User: The target is a bacterial PilZ domain-containing protein.

Target sequence: MVYLCIDEEKNKIIQGMGRTLNVSEGGILLETHVPIDPRHTLLLTIAMEEDLMHFKGRIAHSREREDGKFESGVEFLEMDKQKRRFLSQYMIIFKGQENTSSDEDLELT

Starting nanobody, numbered sequentially along the chain: QVQLVESGGGLVQAEGSLRLSCLVSGDAGIIIELGWYRQAPGKQREFVARIIFDIFIQYADSVRGRFTISKDNSKKTLYLQMGSLQPEDTAVYYCRLEADNSYWGQGTQVTVSS

Predicted complex (target, then binder):
């Protein structure tokens, strides 16, 4: 997924690509290579093949991992029926891939 | 107010090339998407290529490897370089800008003769 952080004056602060670690009806847990300032608004674009949906969110919490990457809990804002429908489909796909990837990503130790 | 003006369409032989331009005028605020869509006679408008937040580029499978989307922020212009054109690429090509609102250009005709 792709993100853009903006300030209260709608200035672009930072943009990048992130990985979905978890997703629910109300939010998404996002992995990034740089920290995201919780004072900023986060714009998100999620793609399922050629289908796109744009979301607005705010950072509820953030932490740095031991590997130097960052995890940010994002609360979705201004949701409507169309966005919820898209998100429901994305959650189904993500949960299917998560189950498969978790088996493949487990370390032997 | 935002306006999108496409140019660069025309008639070209198969295997030929064209470069489409889309001039963005006005203040759209934060731009989420800039992209190209097309509509052939009797068909629904379809996605061709887009840029999300200036960093993520996506192509439709039918044009991947033949078309290149790019933009010049200083000229406020979106481009579509179309190569290896085939008759199936014949359509009206539309520029799209997504921000707080959705904006479309008037379209430019591309006709590829066999």
């Amino acid at each position: 997924m792709v993100y853009l952080c903006i300030d209260e004056e709608k200035n672009k602060i930072i943009q990048g690509m992130g990985r979905t670690l978890n997703v629910s009806e109300g939010g998404i847990l996002l992995e990034t290579h740089v920290p995201i300032d919780p004072r900023h608004t986060l714009l998100l674009t999620i793609a399922m093949e050629e289908d796109l949906m744009h979301f607005k969110g705010r950072i509820a919490h953030s932490r740095e991992r031991e590997d130097g990457k960052f995890e940010s809990g994002v609360e979705f804002l201004e949701m409507d029926k169309q966005k919820r429908r898209f998100l429901s489909q994305y959650m189904i796909i993500f949960k299917g891939q998560e189950n498969t990837s978790s088996d493949e990503d487990l370390e032997l130790t | 107010q935002v306006q999108l003006v496409e140019s660069g369409g025309g008639l070209v032989q198969a295997e030929g090339s064209l470069r489409l331009s889309c001039l963005v005028s006005g203040d759209a605020g934060i731009i989420i998407e800039l992209g190209w869509y097309r509509q052939a006679p009797g068909k629904q408008r379809e996605f061709v290529a887009r840029i999300i937040f200036d960093i993520f580029i996506q192509y439709a499978d039918s044009v991947r490897g033949r078309f290149t989307i790019s933009k010049d922020n200083s000229k406020k212009t979106l481009y579509l370089q179309m190569g290896s054109l085939q008759p199936e690429d014949t359509a009206v090509y539309y520029c799209r800008l997504e921000a707080d609102n959705s904006y479309w250009g008037q379209g430019t005709q591309v006709t590829v003769s066999s």

Reply: All structures and outcomes here are model-based predictions, and none has been tested experimentally.

User: What do the binder changes I55F and E98R do?

Reply: The design ranks about the same, so the start remains the running best. In CDR2, Phe55 covers the target's Val2, Gln15 and Gly16 just as isoleucine does. In CDR3, Arg98 only grazes the target's His54, which glutamate packs against. The binder's Asp100 also loses its salt bridge to the target's Lys10, at no evident net cost.

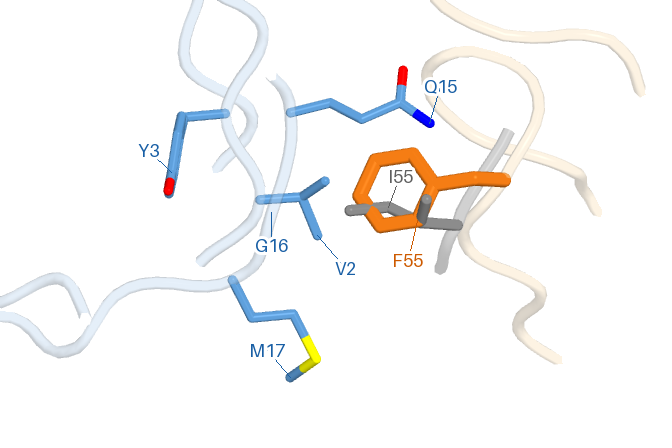
I55F beside target Val2, Gln15 and Gly16, with the old side chain gray, the new one orange and target residues blue. Each close-up shows one of several predicted models, with close polar atoms joined by dashes; some don't hold up in repeat predictions, and the text doesn't count them.

User: What about F53Y with F56L, both in CDR2?

Reply: This ranks lower. Tyr53 keeps phenylalanine's contacts with the target's Val2, Tyr3, Leu4, Gln15 and Leu43, and adds a hydrogen bond to Thr45. But Leu56 no longer reaches the target's Met17, and the binder's Gln58 loses a hydrogen bond to the target's Glu49 backbone. These losses may outweigh the gain.

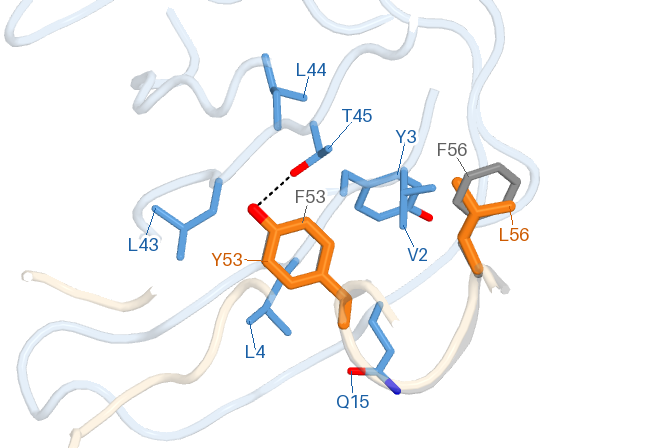
F53Y and F56L with target Val2, Tyr3, Leu4, Leu43 and Thr45.

User: How do R50D and F56A fare?

Reply: They are expected to hurt badly, and no reliable binding pose emerges. Arg50, in CDR2, lies against the target's Leu52 and hydrogen-bonds to its Glu50 backbone. Aspartate would bring negative charge near that acidic loop, while alanine removes the ring covering the target's Val2 and Met17. Either could be responsible.

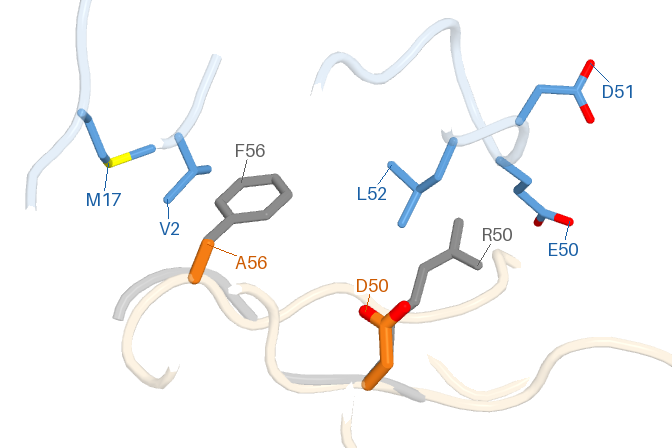
R50D and F56A laid onto the earlier pose, near target Val2, Met17, Glu50 and Leu52.

User: And I30Q with F53D?

Reply: The pair ranks far lower, with no dependable pose. Ile30, in CDR1, normally rests on the target's Ile6, Lys10 and Lys12, and Phe53 on the hydrophobic strand surface around Leu4. Both replacements are polar, and burying aspartate's charge would plausibly be especially costly.

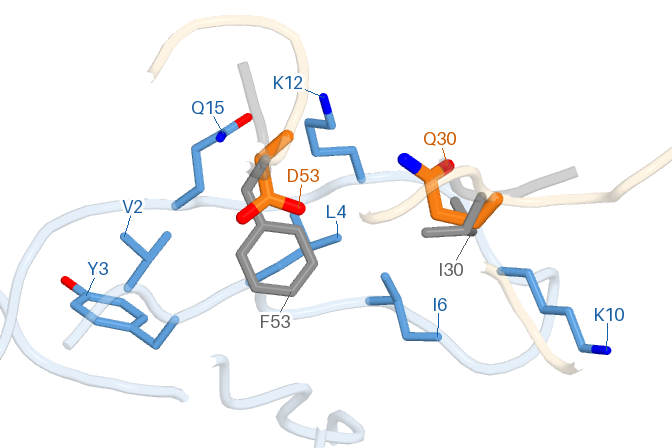
I30Q and F53D with target Val2, Leu4, Ile6, Lys10 and Lys12.

User: What happens with F53L and D100F?

Reply: The ranking falls sharply, and the binder cannot be placed with confidence. Leucine is hydrophobic but lacks the broad face that Phe53 presents to the target. Phe100 also cannot form aspartate's salt bridge to the target's Lys10. This step does not separate the two effects.

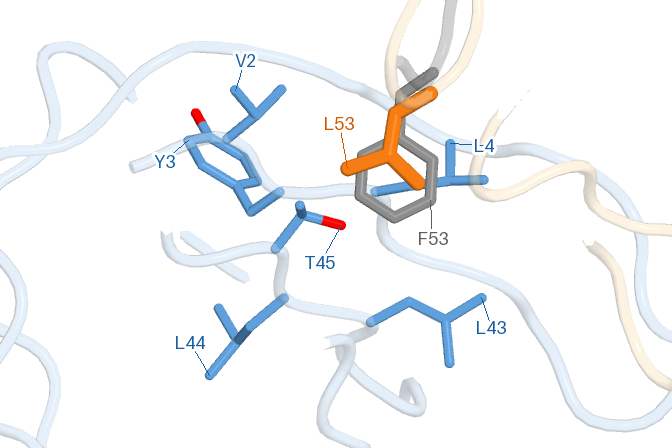
F53L laid onto the earlier pose, among target Val2, Tyr3, Leu4 and Leu43.

User: What does F56L do alone?

Reply: It ranks lower, leaving the pose uncertain. Phenylalanine spans the target's Val2 and Met17, and the smaller leucine probably covers them less well. This change could therefore account for the earlier drop alongside F53Y.

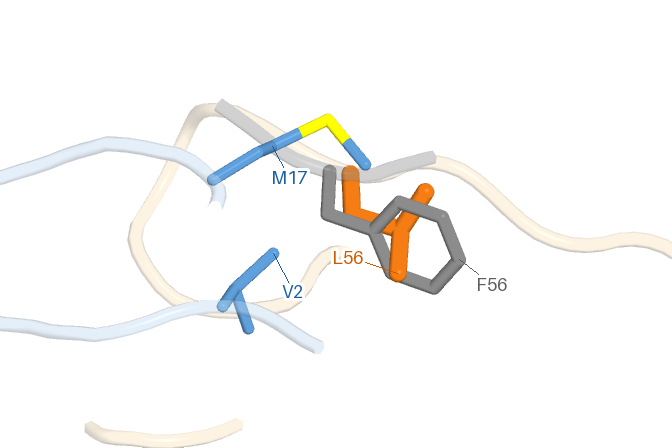
F56L next to target Val2 and Met17.

User: How about F53L with E98S?

Reply: The design ranks much lower and has no trustworthy pose. Serine shortens the side chain that lies on the target's His54, while leucine again replaces the ring over its Leu4 and Leu43. Two large drops sharing F53L cast suspicion on that change without isolating it.

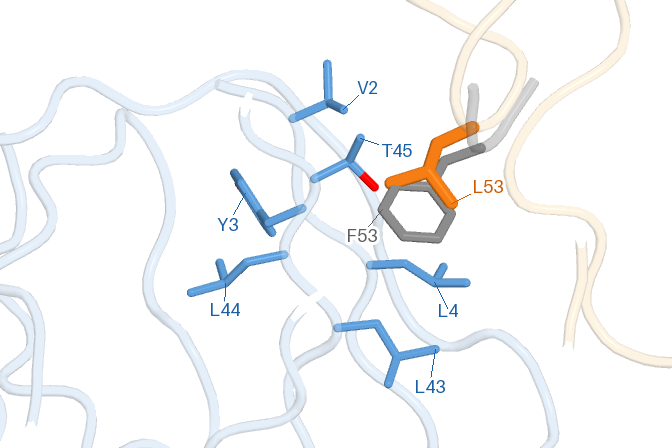
F53L against target Val2, Tyr3, Leu4 and Leu43.

User: And F53Q by itself?

Reply: It is expected to hurt, and the pose is unresolved. Glutamine offers a flexible, polar amide where phenylalanine lays a rigid ring across the target's Val2, Tyr3, Leu4 and Leu43. As a lone change, it gives direct evidence that this side chain matters.

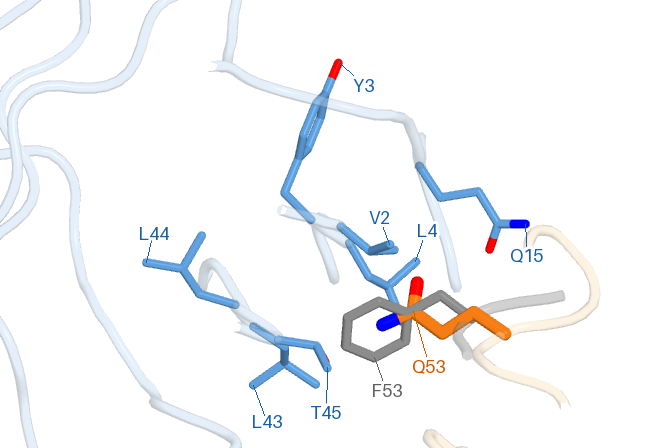
F53Q facing target Val2, Tyr3, Leu4 and Leu43.

User: What comes of I30E and I55M?

Reply: Together they rank far lower, without a credible pose. Glutamate might seem suited to the target's Lys10 and Lys12, but Ile30 packs against them and Ile6, so nonpolar contact may matter more than charge. Methionine also replaces a branched side chain over the target's Val2, Gln15 and Gly16 with a more flexible one.

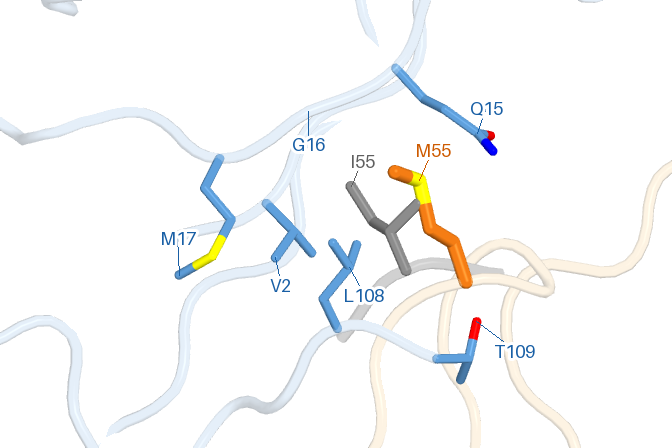
I55M near target Val2, Gln15, Gly16 and Met17.

User: What about R50K?

Reply: It ranks far lower, and no pose is well supported. Lysine may not reproduce arginine's fit against the target's Glu50 backbone and Leu52, though the cause is unclear. Keeping the positive charge is apparently not enough.

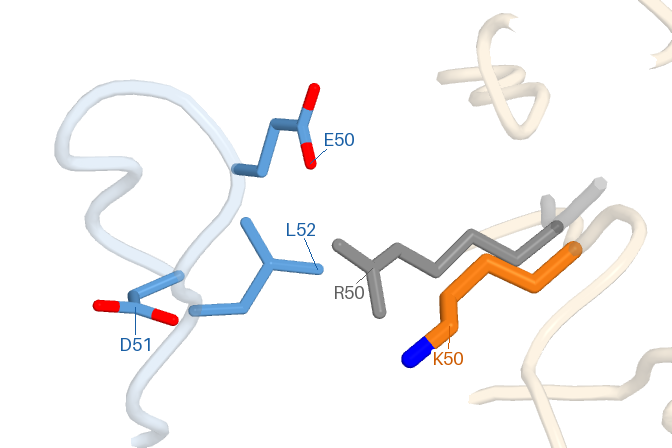
R50K beside target Glu50, Asp51 and Leu52.

User: How do F53W and F56M turn out?

Reply: They are expected to hurt greatly, with no convincing pose. Tryptophan may be too bulky for Phe53's place over the target's Leu4 and Leu43, and methionine removes the ring on its Val2 and Met17. Simply staying hydrophobic at both positions seems insufficient.

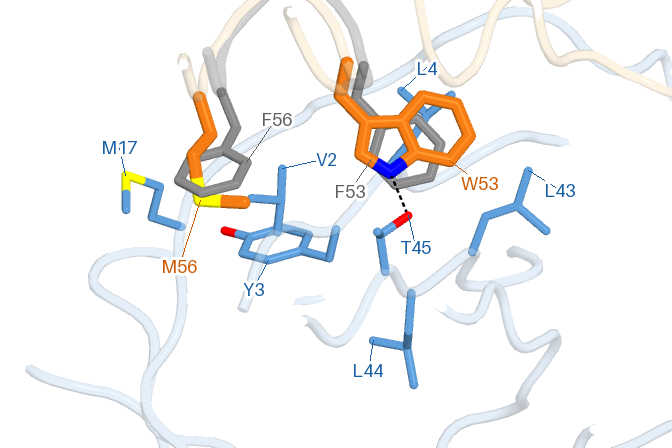
F53W and F56M with target Val2, Leu4, Met17 and Leu43.

User: What does I32Y do in CDR1?

Reply: The ranking is essentially unchanged, so the start is still the running best. Tyrosine keeps isoleucine's contact with the target's His54 and reaches Leu43, as does the binder's Ile30, while Asp100 loses its salt bridge. There seems to be room for a ring, but no net benefit.

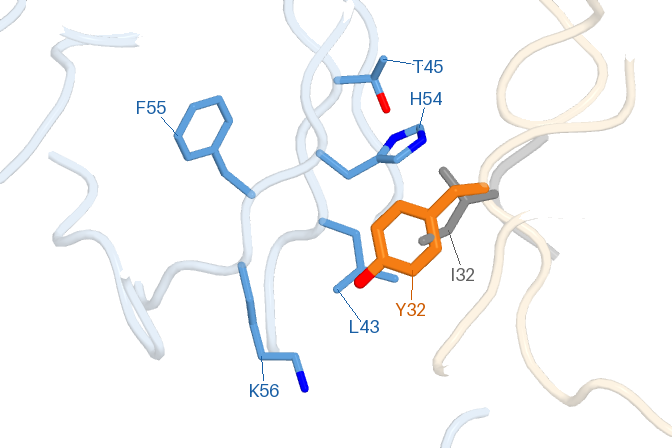
I32Y near target Leu43 and His54.

User: And I32L with L34M?

Reply: This ranks higher and becomes the running best. Leu32 still lies on the target's His54, and neither leucine nor methionine at binder position 34 steadily touches the target. Between them, Glu33 gains a hydrogen bond to His54, although the Asp100 salt bridge goes. The pair may help indirectly by repositioning CDR1.

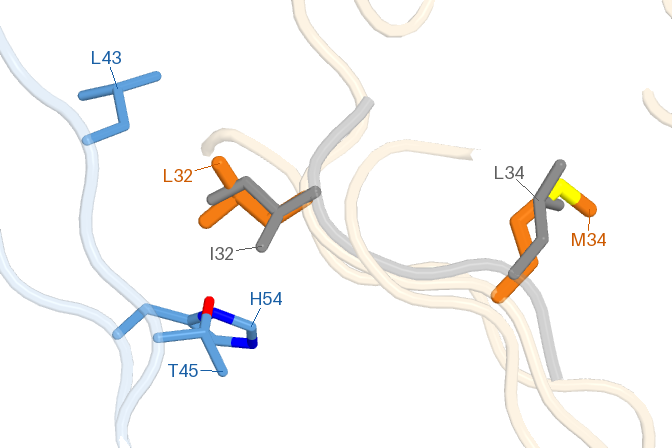
I32L and L34M with target Leu43, Thr45 and His54.

User: With those carried forward, what does I52V do?

Reply: It is expected to help, giving a new running best. In CDR2, the smaller valine touches the target's Val2 and Thr45 just as isoleucine does, while the binder's Phe53 loses a contact with the target's Leu44. The contacts do not explain the gain.

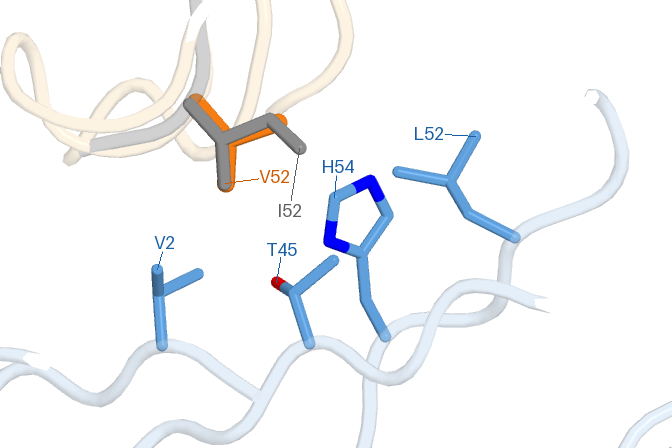
I52V near target Val2, Thr45 and Leu52.

User: What about E33H and E98T?

Reply: The design ranks far lower. Like glutamate, His33 lies on the target's Leu52 and hydrogen-bonds to His54, and it now packs against that ring too. Thr98 only brushes His54, as Glu98 does in the running best. Removing both negative charges might matter, but the contacts show no clear cause.

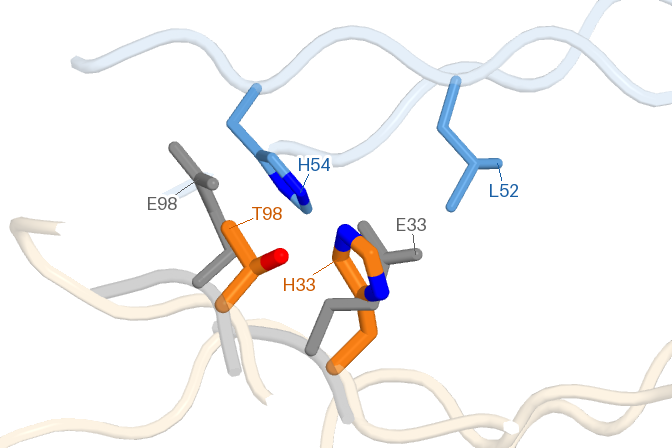
E33H and E98T around target Leu52 and His54.

User: And E33L alone?

Reply: It ranks about level, and the running best stands. Leucine packs on the target's Leu52 and His54 but cannot make glutamate's hydrogen bond, and the binder's Val52 slips off the target's Val2. The binder's Glu98 now hydrogen-bonds to His54, which may compensate.

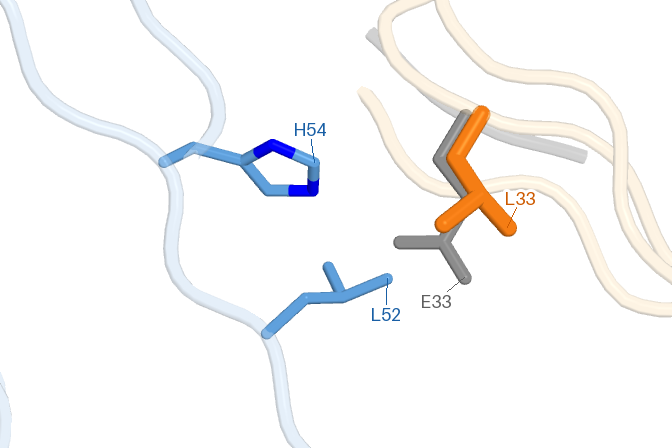
E33L against target Leu52 and His54.

User: How do D54L and F56M fare?

Reply: The ranking drops steeply, and the pose becomes unreliable. The binder's Asp54, in CDR2, only skims the target's Lys12 and Gln15, polar neighbors unlikely to suit leucine. Methionine again replaces the ring on the target's Val2 and Met17, a plausible but unisolated cause.

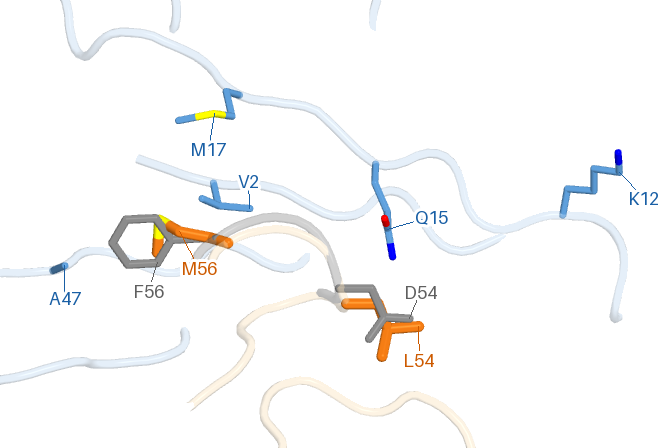
D54L and F56M with target Val2, Lys12, Gln15 and Met17.

User: What happens with F53N and I55L?

Reply: They rank much lower. Asn53 keeps the backbone hydrogen bond to the target's Gln15 and still touches Val2, but gives up Tyr3, Leu4 and Leu43. Leu55 retains only the target's Gly16, and the binder's Val52 and Phe56 also lose packing. The backbone bond apparently cannot make up for so much lost hydrophobic contact.

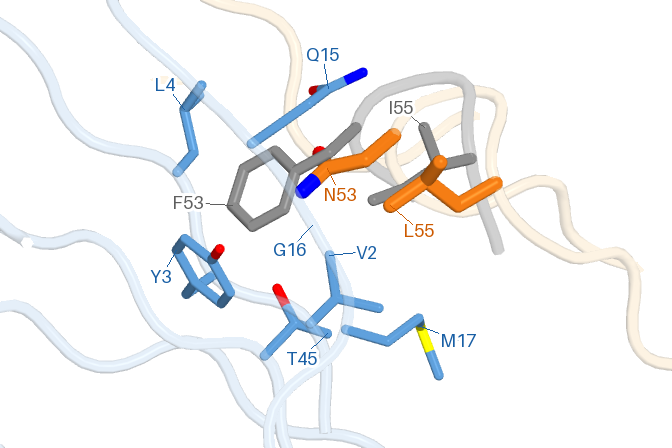
F53N and I55L over target Val2, Tyr3, Leu4, Gln15 and Gly16.

User: And R50P with V52I?

Reply: This ranks higher and becomes the running best, with a shifted pose. Pro50 stays on the target's Leu52 without arginine's hydrogen bond, and the restored Ile52 still touches Val2 and Thr45. The binder's Glu33 gains packing on the target's His54, and framework Phe47 on its Glu49.

In exchange, the binder's Phe53 loses its backbone bond to Gln15, Ile55 leaves Val2 and Gly16, and framework Glu46 comes close to the target's like-charged Glu50. Proline's compact, rigid ring may favor the new fit, but neither change is tested alone in this setting.

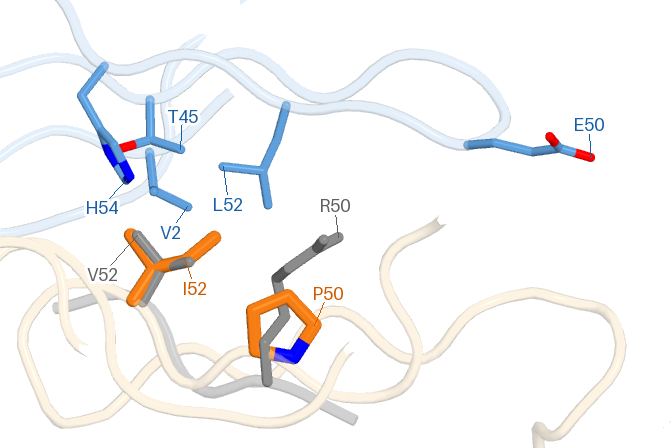
R50P and V52I with target Val2, Thr45, Glu50 and Leu52.

User: Which design is best overall, and what does this target want?

Reply: The best carries I32L, L34M and R50P. It ranks far higher than the start and has a confidently predicted interface.

Final sequence: QVQLVESGGGLVQAEGSLRLSCLVSGDAGIILEMGWYRQAPGKQREFVAPIIFDIFIQYADSVRGRFTISKDNSKKTLYLQMGSLQPEDTAVYYCRLEADNSYWGQGTQVTVSS

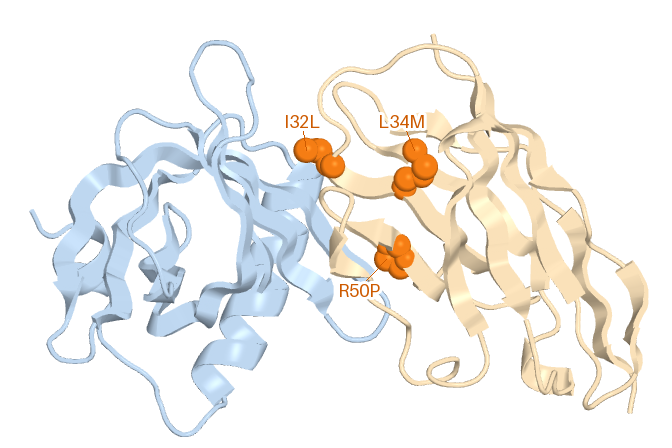
The final complex, with the target pale blue, the binder pale orange and side chains differing from the start as orange spheres.

The predictions favor a hydrophobic CDR2 lying across the target's strands. Phenylalanine suits binder position 53, covering the target's Val2 to Leu4 and Leu43 to Thr45, and position 56, covering Val2 and Gln15 to Met17. They have the strongest support, since single replacements at each rank lower.

Around them, the favored binder has a branched nonpolar residue at 52, isoleucine at 30 against the target's Lys10 and Lys12, and Leu32 and Glu33 on its His54, with Met34 alongside. Position 33 also tolerates leucine. Pro50, paired with Ile52, sits on the target's Leu52, while framework Phe47 meets the acidic loop from Glu49 to Asp51. The Asp100 salt bridge appears dispensable.

The predictions argue against smaller or polar replacements for the rings at 53 and 56, and against lysine at 50. Polar residues at 30, aspartate at 50 and the pairing of His33 with Thr98 also look unfavorable, though that evidence comes only from combined changes.